An arginine on one of this target's helices plays two roles, hydrogen bonding to the backbone of the starting binder's opening loop while pairing with one of that loop's aspartates. The target is a bacterial tetratricopeptide TPR_2 repeat protein, or possibly one domain of it, and the design is an 83-residue minibinder that meets it with that loop and two helices.

Target sequence: MKSNALDCCDSRSPEPPSKAATPNCWYQLTFGFQTGHESLSTEQLRTCIKEKADQADYRCAIALLDQLILRDPESAIDYNNRGLMYFKQGDYDQAINDFDQAIALNPYLDKAYNNRANCQAELGYLLSALGDYETALDLNPYNQRAWINKGMTLRELGKYDLALETFDFALILQNTLQGRIYGERGYTYYLRGDWNCAIADYYRALSALPEGDRHRYKIQEWLSDLLNSTSV

Starting binder: RELEDLPDDSDSDSLSDEDKKKQKLLVKLYIKFYPDFKKFDPPYVDQFIDAARNGGDPDPNVPPEFVKLFRKFLKEYRKILNQ

Predicted complex (target, then binder):
């Protein structure tokens, strides 16, 4: 299968930018593999990768990450980042391979364990996912994403008491994802039958999440369903 | 699921090894005390969560056994923070 540079950048600019003035993702994608010239620093490449990822252009982000890995095949973070791009494409096998490589290169990279667990959870391997979330939390107890993902996985296993405990710890440790955590704790209370606690947490979540946040719409749906089911 | 941010701008988490050790001790302390706090109704558990995040005294209307437990927790919490 041919790599299509047009899928990764706009070809309406036929002239490459000046080498001295314009390091950018388009130039690196077009010329980064030619004749041993590399125009972008490692830091600049990582900036380009973030830009492509923010645009949901995972194919281009992966191509730039391939160039980073060629420069330094022992960079655990670059394998972890490529695995995340594969994950966002739904390429879970390739994602796991990259997370395995990131972990082999740095067994203390808590982010890689959390990311591999997410792949395993998407594939339905919930107990394996719990093992990796727990490793991420042993390495970094302030990995708030790993706390949330563990709580969601425990809820999917029907272990509501443990899920609620896990979400309580997520709330204690940091408040950057507070609205998200209240929504998930509220849904867990709902599934356990504690509907007043669920309603309270849904309102806390909606108060904390900005308008247009994608998690907000799910919580509104959960709240509406619960309120309708309790009306006479 | 919550994914890590990608590609992360700077991982500006430059916590010292001592700060990371303090964090692990705080997590162990929360795990130690949570089962006893869980015995109270959910609004009192939420007061424990709020106090752990922000510090401060519990609502004066809480049961005396909650206050006793909370002071025991705060004593150990302050020892960890003052290391």
């Amino acid at each position: 299968m041919k790599s299509n540079a047009l899928d990764c950048c706009d070809s309406r600019s036929p002239e490459p930018p000046s080498k001295a003035a314009t390091p950018n993702c388009w130039y690196q994608l077009t010329f980064g593999f030619q004749t041993g010239h590399e125009s972008l620093s490692t830091e600049q490449l990582r900036t380009c990768i973030k830009e492509k990822a923010d645009q949901a252009d995972y194919r281009c982000a992966i191509a730039l990450l391939d160039q980073l890995i060629l420069r330094d095949p022992e960079s655990a973070i670059d394998y972890n980042n490529r695995g995340l791009m594969y994950f966002k494409q739904g390429d879970y096998d390739q994602a796991i391979n990259d997370f395995d490589q990131a972990i082999a290169l740095n067994p203390y990279l808590d982010k890689a364990y959390n990311n591999r667990a997410n792949c395993q959870a998407e594939l339905g391997y919930l107990l394996s996912a719990l093992g990796d979330y727990e490793t991420a939390l042993d390495l970094n107890p302030y990995n708030q994403r790993a706390w949330i993902n563990k709580g969601m996985t425990l809820r999917e296993l029907g272990k509501y008491d443990l899920a609620l405990e896990t979400f309580d710890f997520a709330l204690i440790l940091q408040n950057t994802l507070q609205g998200r955590i209240y929504g998930e704790r509220g849904y867990t209370y709902y599934l356990r039958g504690d509907w007043n606690c669920a309603i309270a947490d849904y309102y806390r979540a909606l108060s904390a999440l900005p308008e247009g946040d994608r998690h907000r719409y799910k919580i509104q749906e959960w709240l509406s369903d619960l309120l309708n089911s309790t009306s006479v | 699921r919550e994914l890590e941010d990608l590609p992360d701008d700077s991982d500006s988490d430059s916590l010292s090894d001592e700060d990371k050790k303090k964090q692990k001790l705080l997590v162990k302390l929360y795990i130690k005390f949570y089962p006893d706090f869980k015995k109270f109704d959910p609004p009192y558990v939420d007061q424990f969560i709020d106090a752990a995040r922000n510090g401060g005294d519990p609502d004066p209307n809480v049961p005396p056994e909650f206050v006793k437990l909370f002071r025991k927790f705060l004593k150990e919490y302050r020892k960890i923070l003052n290391q």

All structures and binding effects here are model predictions, so experiments might tell a different story. Each candidate adds several mutations to the running best, and mutated positions always belong to the binder.

The first candidate combines R1->K, P7->A and Q23->V. Binder R1 hydrogen bonds to the target's Y133 and T153 and forms a salt bridge with its E156, while P7 rests on target K50 and Q23 on target Y142. Swapped into the running best, these changes impair predicted binding. The variant cannot be placed reliably. Lysine may not reproduce arginine's spread of hydrogen bonds, but either other mutation could be responsible.

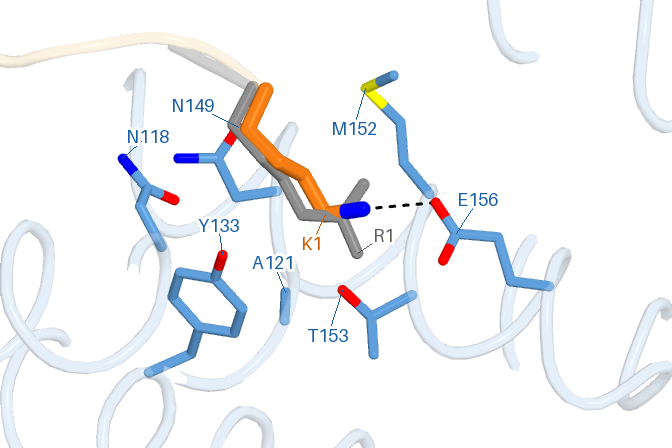
R1->K near target Y133, T153 and E156, with the old side chain in gray, the new one in orange and target residues in blue. In every panel, a dashed line is a polar contact in that particular model; only those that persist from model to model count as bonds in the text.

Next come Y30->L, D46->G, A52->E and R53->T. Binder Y30 and R53 lean on target I172, which A52 only grazes. R53 also hydrogen bonds to target Q178, and D46 pairs with target R185 and R204. Carrying these mutations, the binder is predicted to bind far worse than the running best. Its new contacts are uncertain, though glycine cannot keep those salt bridges and may also destabilize the second helix.

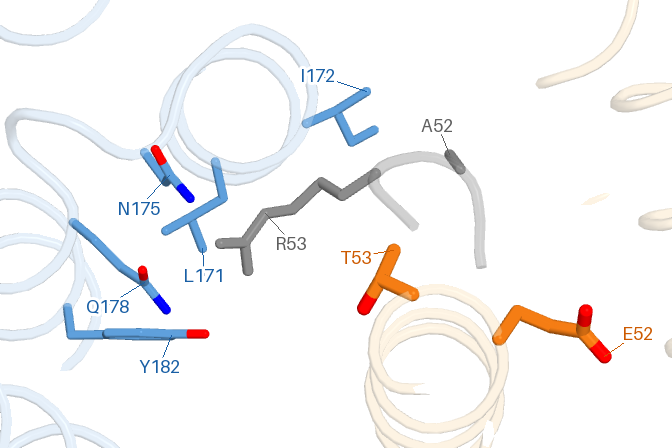
R53->T and A52->E, overlaid on the earlier pose, near target I172 and Q178.

Another candidate tries L3->E, L6->Y and K24->D. The two leucines cover a patch including target L84, M85 and F87, and K24 lies against target P141. Honestly, this mutant looks like a step backward in the prediction. No dependable structure emerges, but a charge and a bulky ring may fit that greasy patch less well than leucines do.

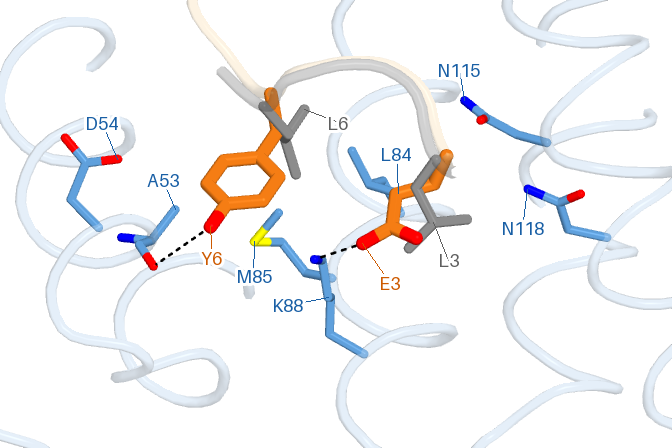
L6->Y and L3->E near target L84, M85 and K88.

R1->F, L3->F and R53->L all bring in hydrophobic side chains. The old R1 bonds to target Y133, T153 and E156, L3 sits against target L84 and F87, and R53 bonds to target Q178. The variant's modelled grip on the target is looser than before. Its placement is unresolved, and the loss of both arginines' polar contacts is only one possible cause.

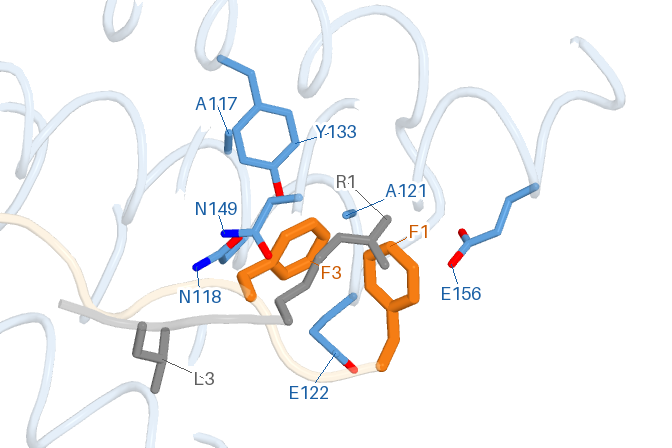
R1->F and L3->F, overlaid on the earlier pose, near target N118, Y133 and E156.

Now take R1->T, E2->Y, Q23->M and K24->I. Binder R1 and E2 form salt bridges with target E156 and R180, respectively, while Q23 and K24 cover target Y142 and P141. Put into the running best, the changes weaken computed binding. There is no trustworthy pose to inspect, but neither salt bridge can survive, and perhaps nothing compensates.

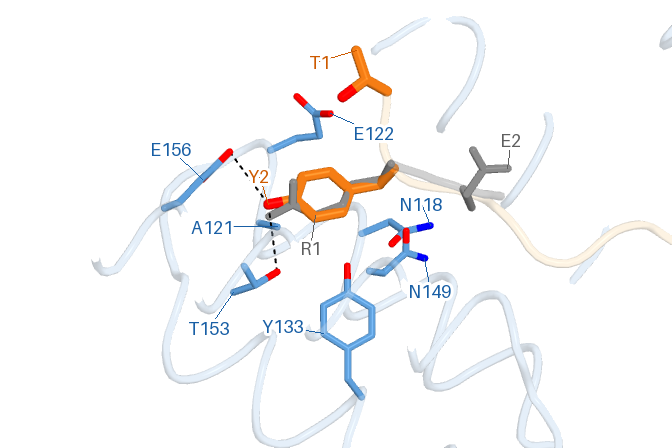
E2->Y and R1->T near target N118, N149 and E156.

The next set is D11->E, V27->K and A52->L. Binder D11 has no lasting partner, A52 brushes target I172, and V27 nestles among target P141, Y142 and L173. With these mutations, the binder is expected to bind worse than the running best. The geometry is unclear, though a long, charged lysine in that hydrophobic nook is a reasonable suspect.

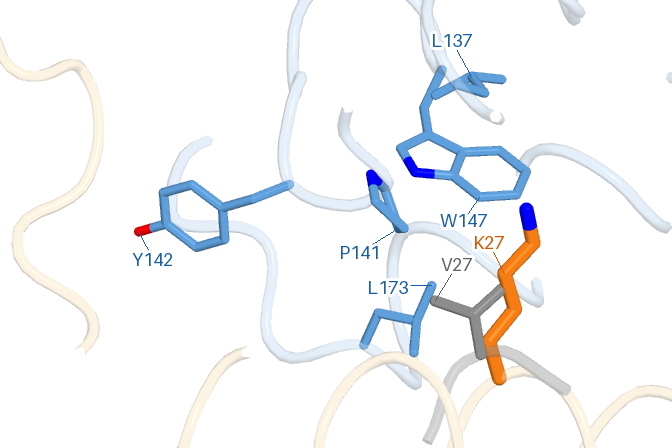
V27->K beside target P141, Y142 and L173.

Then come E2->Q, Y30->K, P42->R and D46->E. Beforehand, E2 pairs with target R180, Y30 touches target I172, P42 touches target C197, and D46 pairs with target R185 and R204. This mutant looks like a predicted improvement, and all four mutations carry forward.

Binder R42 now forms a salt bridge with target D168 and a hydrogen bond with target Y189, while E46 holds target R185. Each also sits near a like charge, but together they offer a complementary pair to the target's acid and base, which may explain the gain. K30 still reaches target I172, and Q2 has no stable contact.

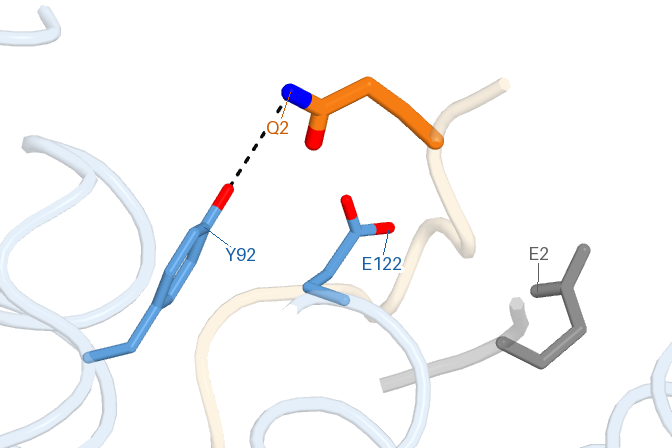
E2->Q near target Y92 and E122, with the old binder overlaid on the new pose.

On this new background, a candidate makes L3->F, P7->A and E46->H. Here L3 touches target N118, P7 has no regular partner, and E46 pairs with target R185. Swapped into the running best, the changes severely impair predicted binding. No reliable arrangement is found, but histidine lacks the negative charge that suits the target's arginine.

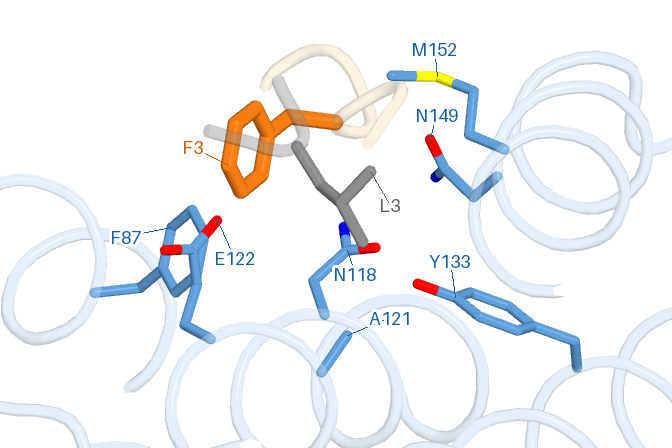
L3->F, overlaid on the earlier pose, near target F87, N118 and N149.

P7->K, D9->N and K24->R alter two loop residues without persistent contacts and a lysine lying on target P141. Carrying them, the binder is predicted to bind about like the running best, which stays in place.

Binder K7 reaches target I77 and K111, and its backbone bonds to target N81. N9 meets target R46, R24 keeps target P141, and the binder's E4 gains a salt bridge with target K111. Repulsion between the two lysines may offset these additions.

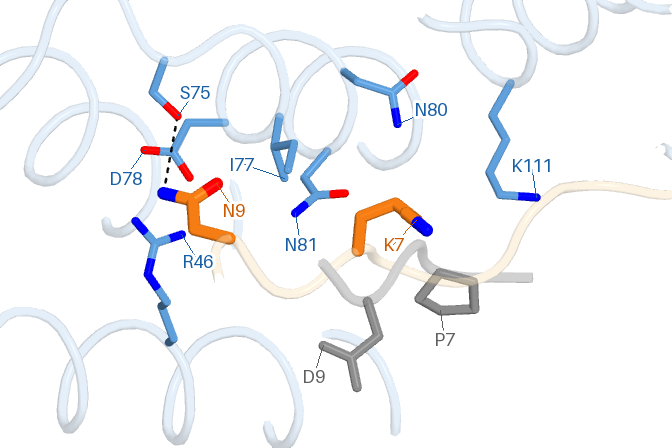
P7->K and D9->N near target R46, I77, N81 and K111, with the old binder overlaid on the new pose.

Next are V27->A, E46->P and R53->E. V27 occupies the nook by target P141, E46 pairs with target R185, and R53 hydrogen bonds to the backbone of target L171. The variant's computed grip is far looser than before.

A27 keeps valine's neighbors, but P46 and E53 lose steady contact with the target. The bond from binder R42 to target Y189 goes too, as do the contacts of K30 with target I172 and Y34 with target E165. A helix-distorting proline and a charge reversal plausibly unsettle this whole face.

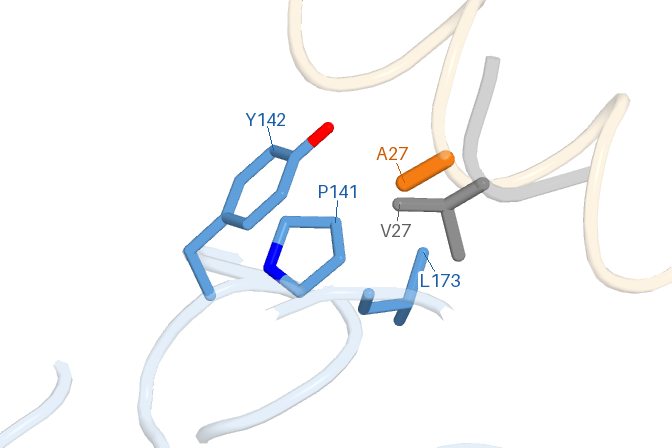
V27->A among target P141, Y142 and L173.

Another candidate brings L3->M, E4->H, Q23->W and Y34->N. L3 touches target N118, E4 has no settled partner, and Q23 meets target Y142. Y34 lies across target E165, D168 and F169, hydrogen bonding to the aspartate. Honestly, the modelled mutant looks like a big step backward. Its pose is uncertain, but asparagine is probably too small to cover the tyrosine's footprint.

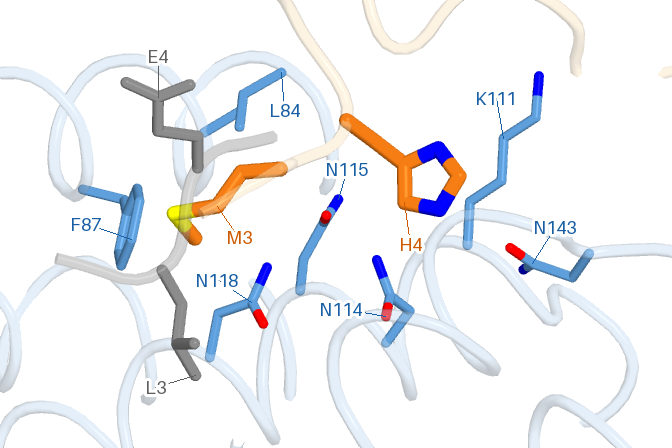
L3->M and E4->H, overlaid on the earlier pose, near target F87, K111 and N118.

Consider L6->M, K24->L and Y34->F. L6 skims target L84, K24 rests on target P141, and Y34 hydrogen bonds to target D168. The variant's predicted hold on the target is looser than before.

M6 remains peripheral and L24 keeps target P141. F34 sits against target D168, F169 and I172 but has no hydroxyl for the hydrogen bond. That loss is a plausible cause, although contacts also shift at binder L3, A52 and R53.

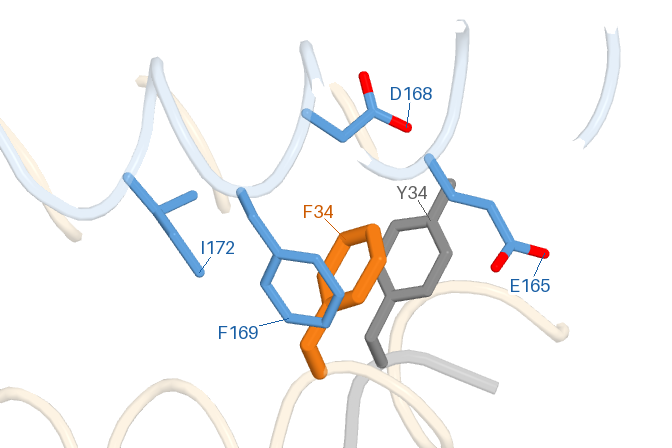
Y34->F beside target E165, D168, F169 and I172.

E4->A, E46->L and I49->M follow. E4 has no consistent contact, E46 pairs with target R185, and I49 presses against target D168, L171 and I172. Introduced into the running best, these changes sharply reduce expected binding. The new contacts cannot be read with confidence, but once again a large loss accompanies removal of the acid at binder position 46.

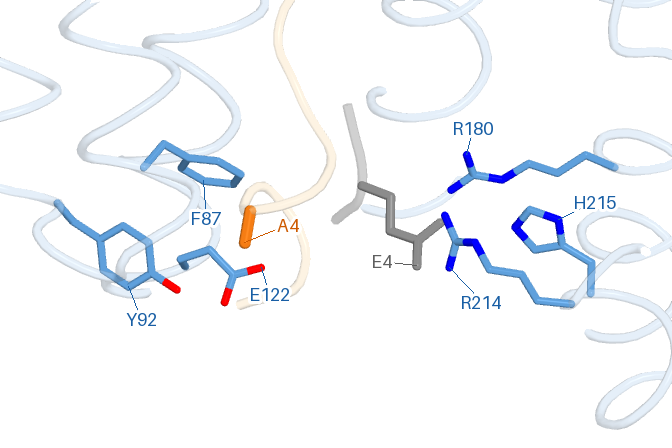
E4->A, overlaid on the earlier pose, with target F87, Y92, E122 and R180.

The next candidate has R1->D, E4->Q and V27->A. R1 forms a salt bridge with target E156, E4 lacks a steady partner, and V27 touches target P141, Y142 and L173. Carrying these mutations, the binder is predicted to bind far better than the running best, and all three are kept.

The backbone of D1 bonds to target R180. Q4 lies against target F87 and K88, hydrogen bonding to that lysine and, through its backbone, to target R145, the arginine we began with. Binder Q2 gains a bond to target T153, L3 moves against target R145 and I148, and A27 keeps valine's contacts. The gain probably comes from the loop settling differently, though no single mutation can claim it.

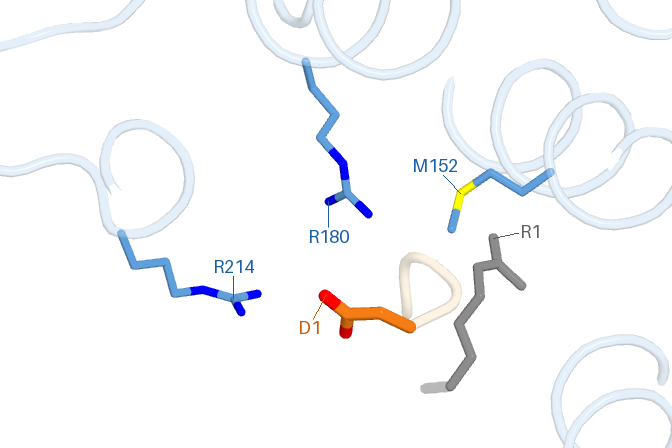
R1->D near target M152, R180 and R214, with the old binder overlaid on the new pose.

From there, a candidate tries L6->F, A27->E, Y34->F and K38->R. L6 lightly brushes target L84 and R145, A27 sits in the nook by target P141, Y34 bonds to target D168, and K38 pairs with target E165. The variant's modelled grip is far looser than before. No clear pose results, but a charge in the nook and a missing tyrosine hydroxyl both echo earlier losses.

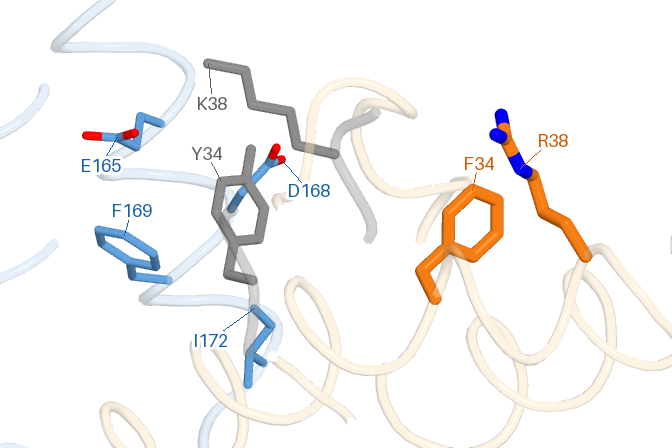
Y34->F and K38->R, overlaid on the earlier pose, near target E165, D168 and F169.

The overall best design carries R1->D, E2->Q, E4->Q, V27->A, Y30->K, P42->R and D46->E. It is predicted to bind far better than the start, with a confidently modelled interface.

Final binder: DQLQDLPDDSDSDSLSDEDKKKQKLLAKLKIKFYPDFKKFDRPYVEQFIDAARNGGDPDPNVPPEFVKLFRKFLKEYRKILNQ

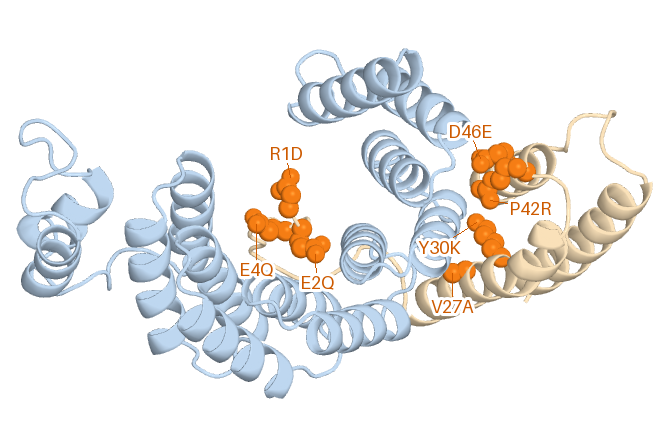
The whole final complex, with the target in pale blue, the binder in pale orange and side chains that differ from the start as orange spheres.

So what does this target want? Because the mutations come in groups, each preference is an inference. In the binder's loop, the predictions favor polar D1, Q2 and Q4 around a leucine at position 3, with backbone bonds to target N118, R145, N149 and R180. The binder's acidic D5 and D8 pair with target R145 and K111.

On the first helix, they favor a small nonpolar residue at 27, a hydrophobic I31 against target F169, and a tyrosine at 34 that bonds to target D168. On the second, they favor R42 and an acid at 46 facing target D168 and R185, with hydrophobic I49 and hydrogen-bonding R53 by target L171 and I172. They argue against a charge at binder position 27, against replacing L3, Y34 or R53, and especially against removing the acid at 46, which comes with a large predicted loss every time it is tried.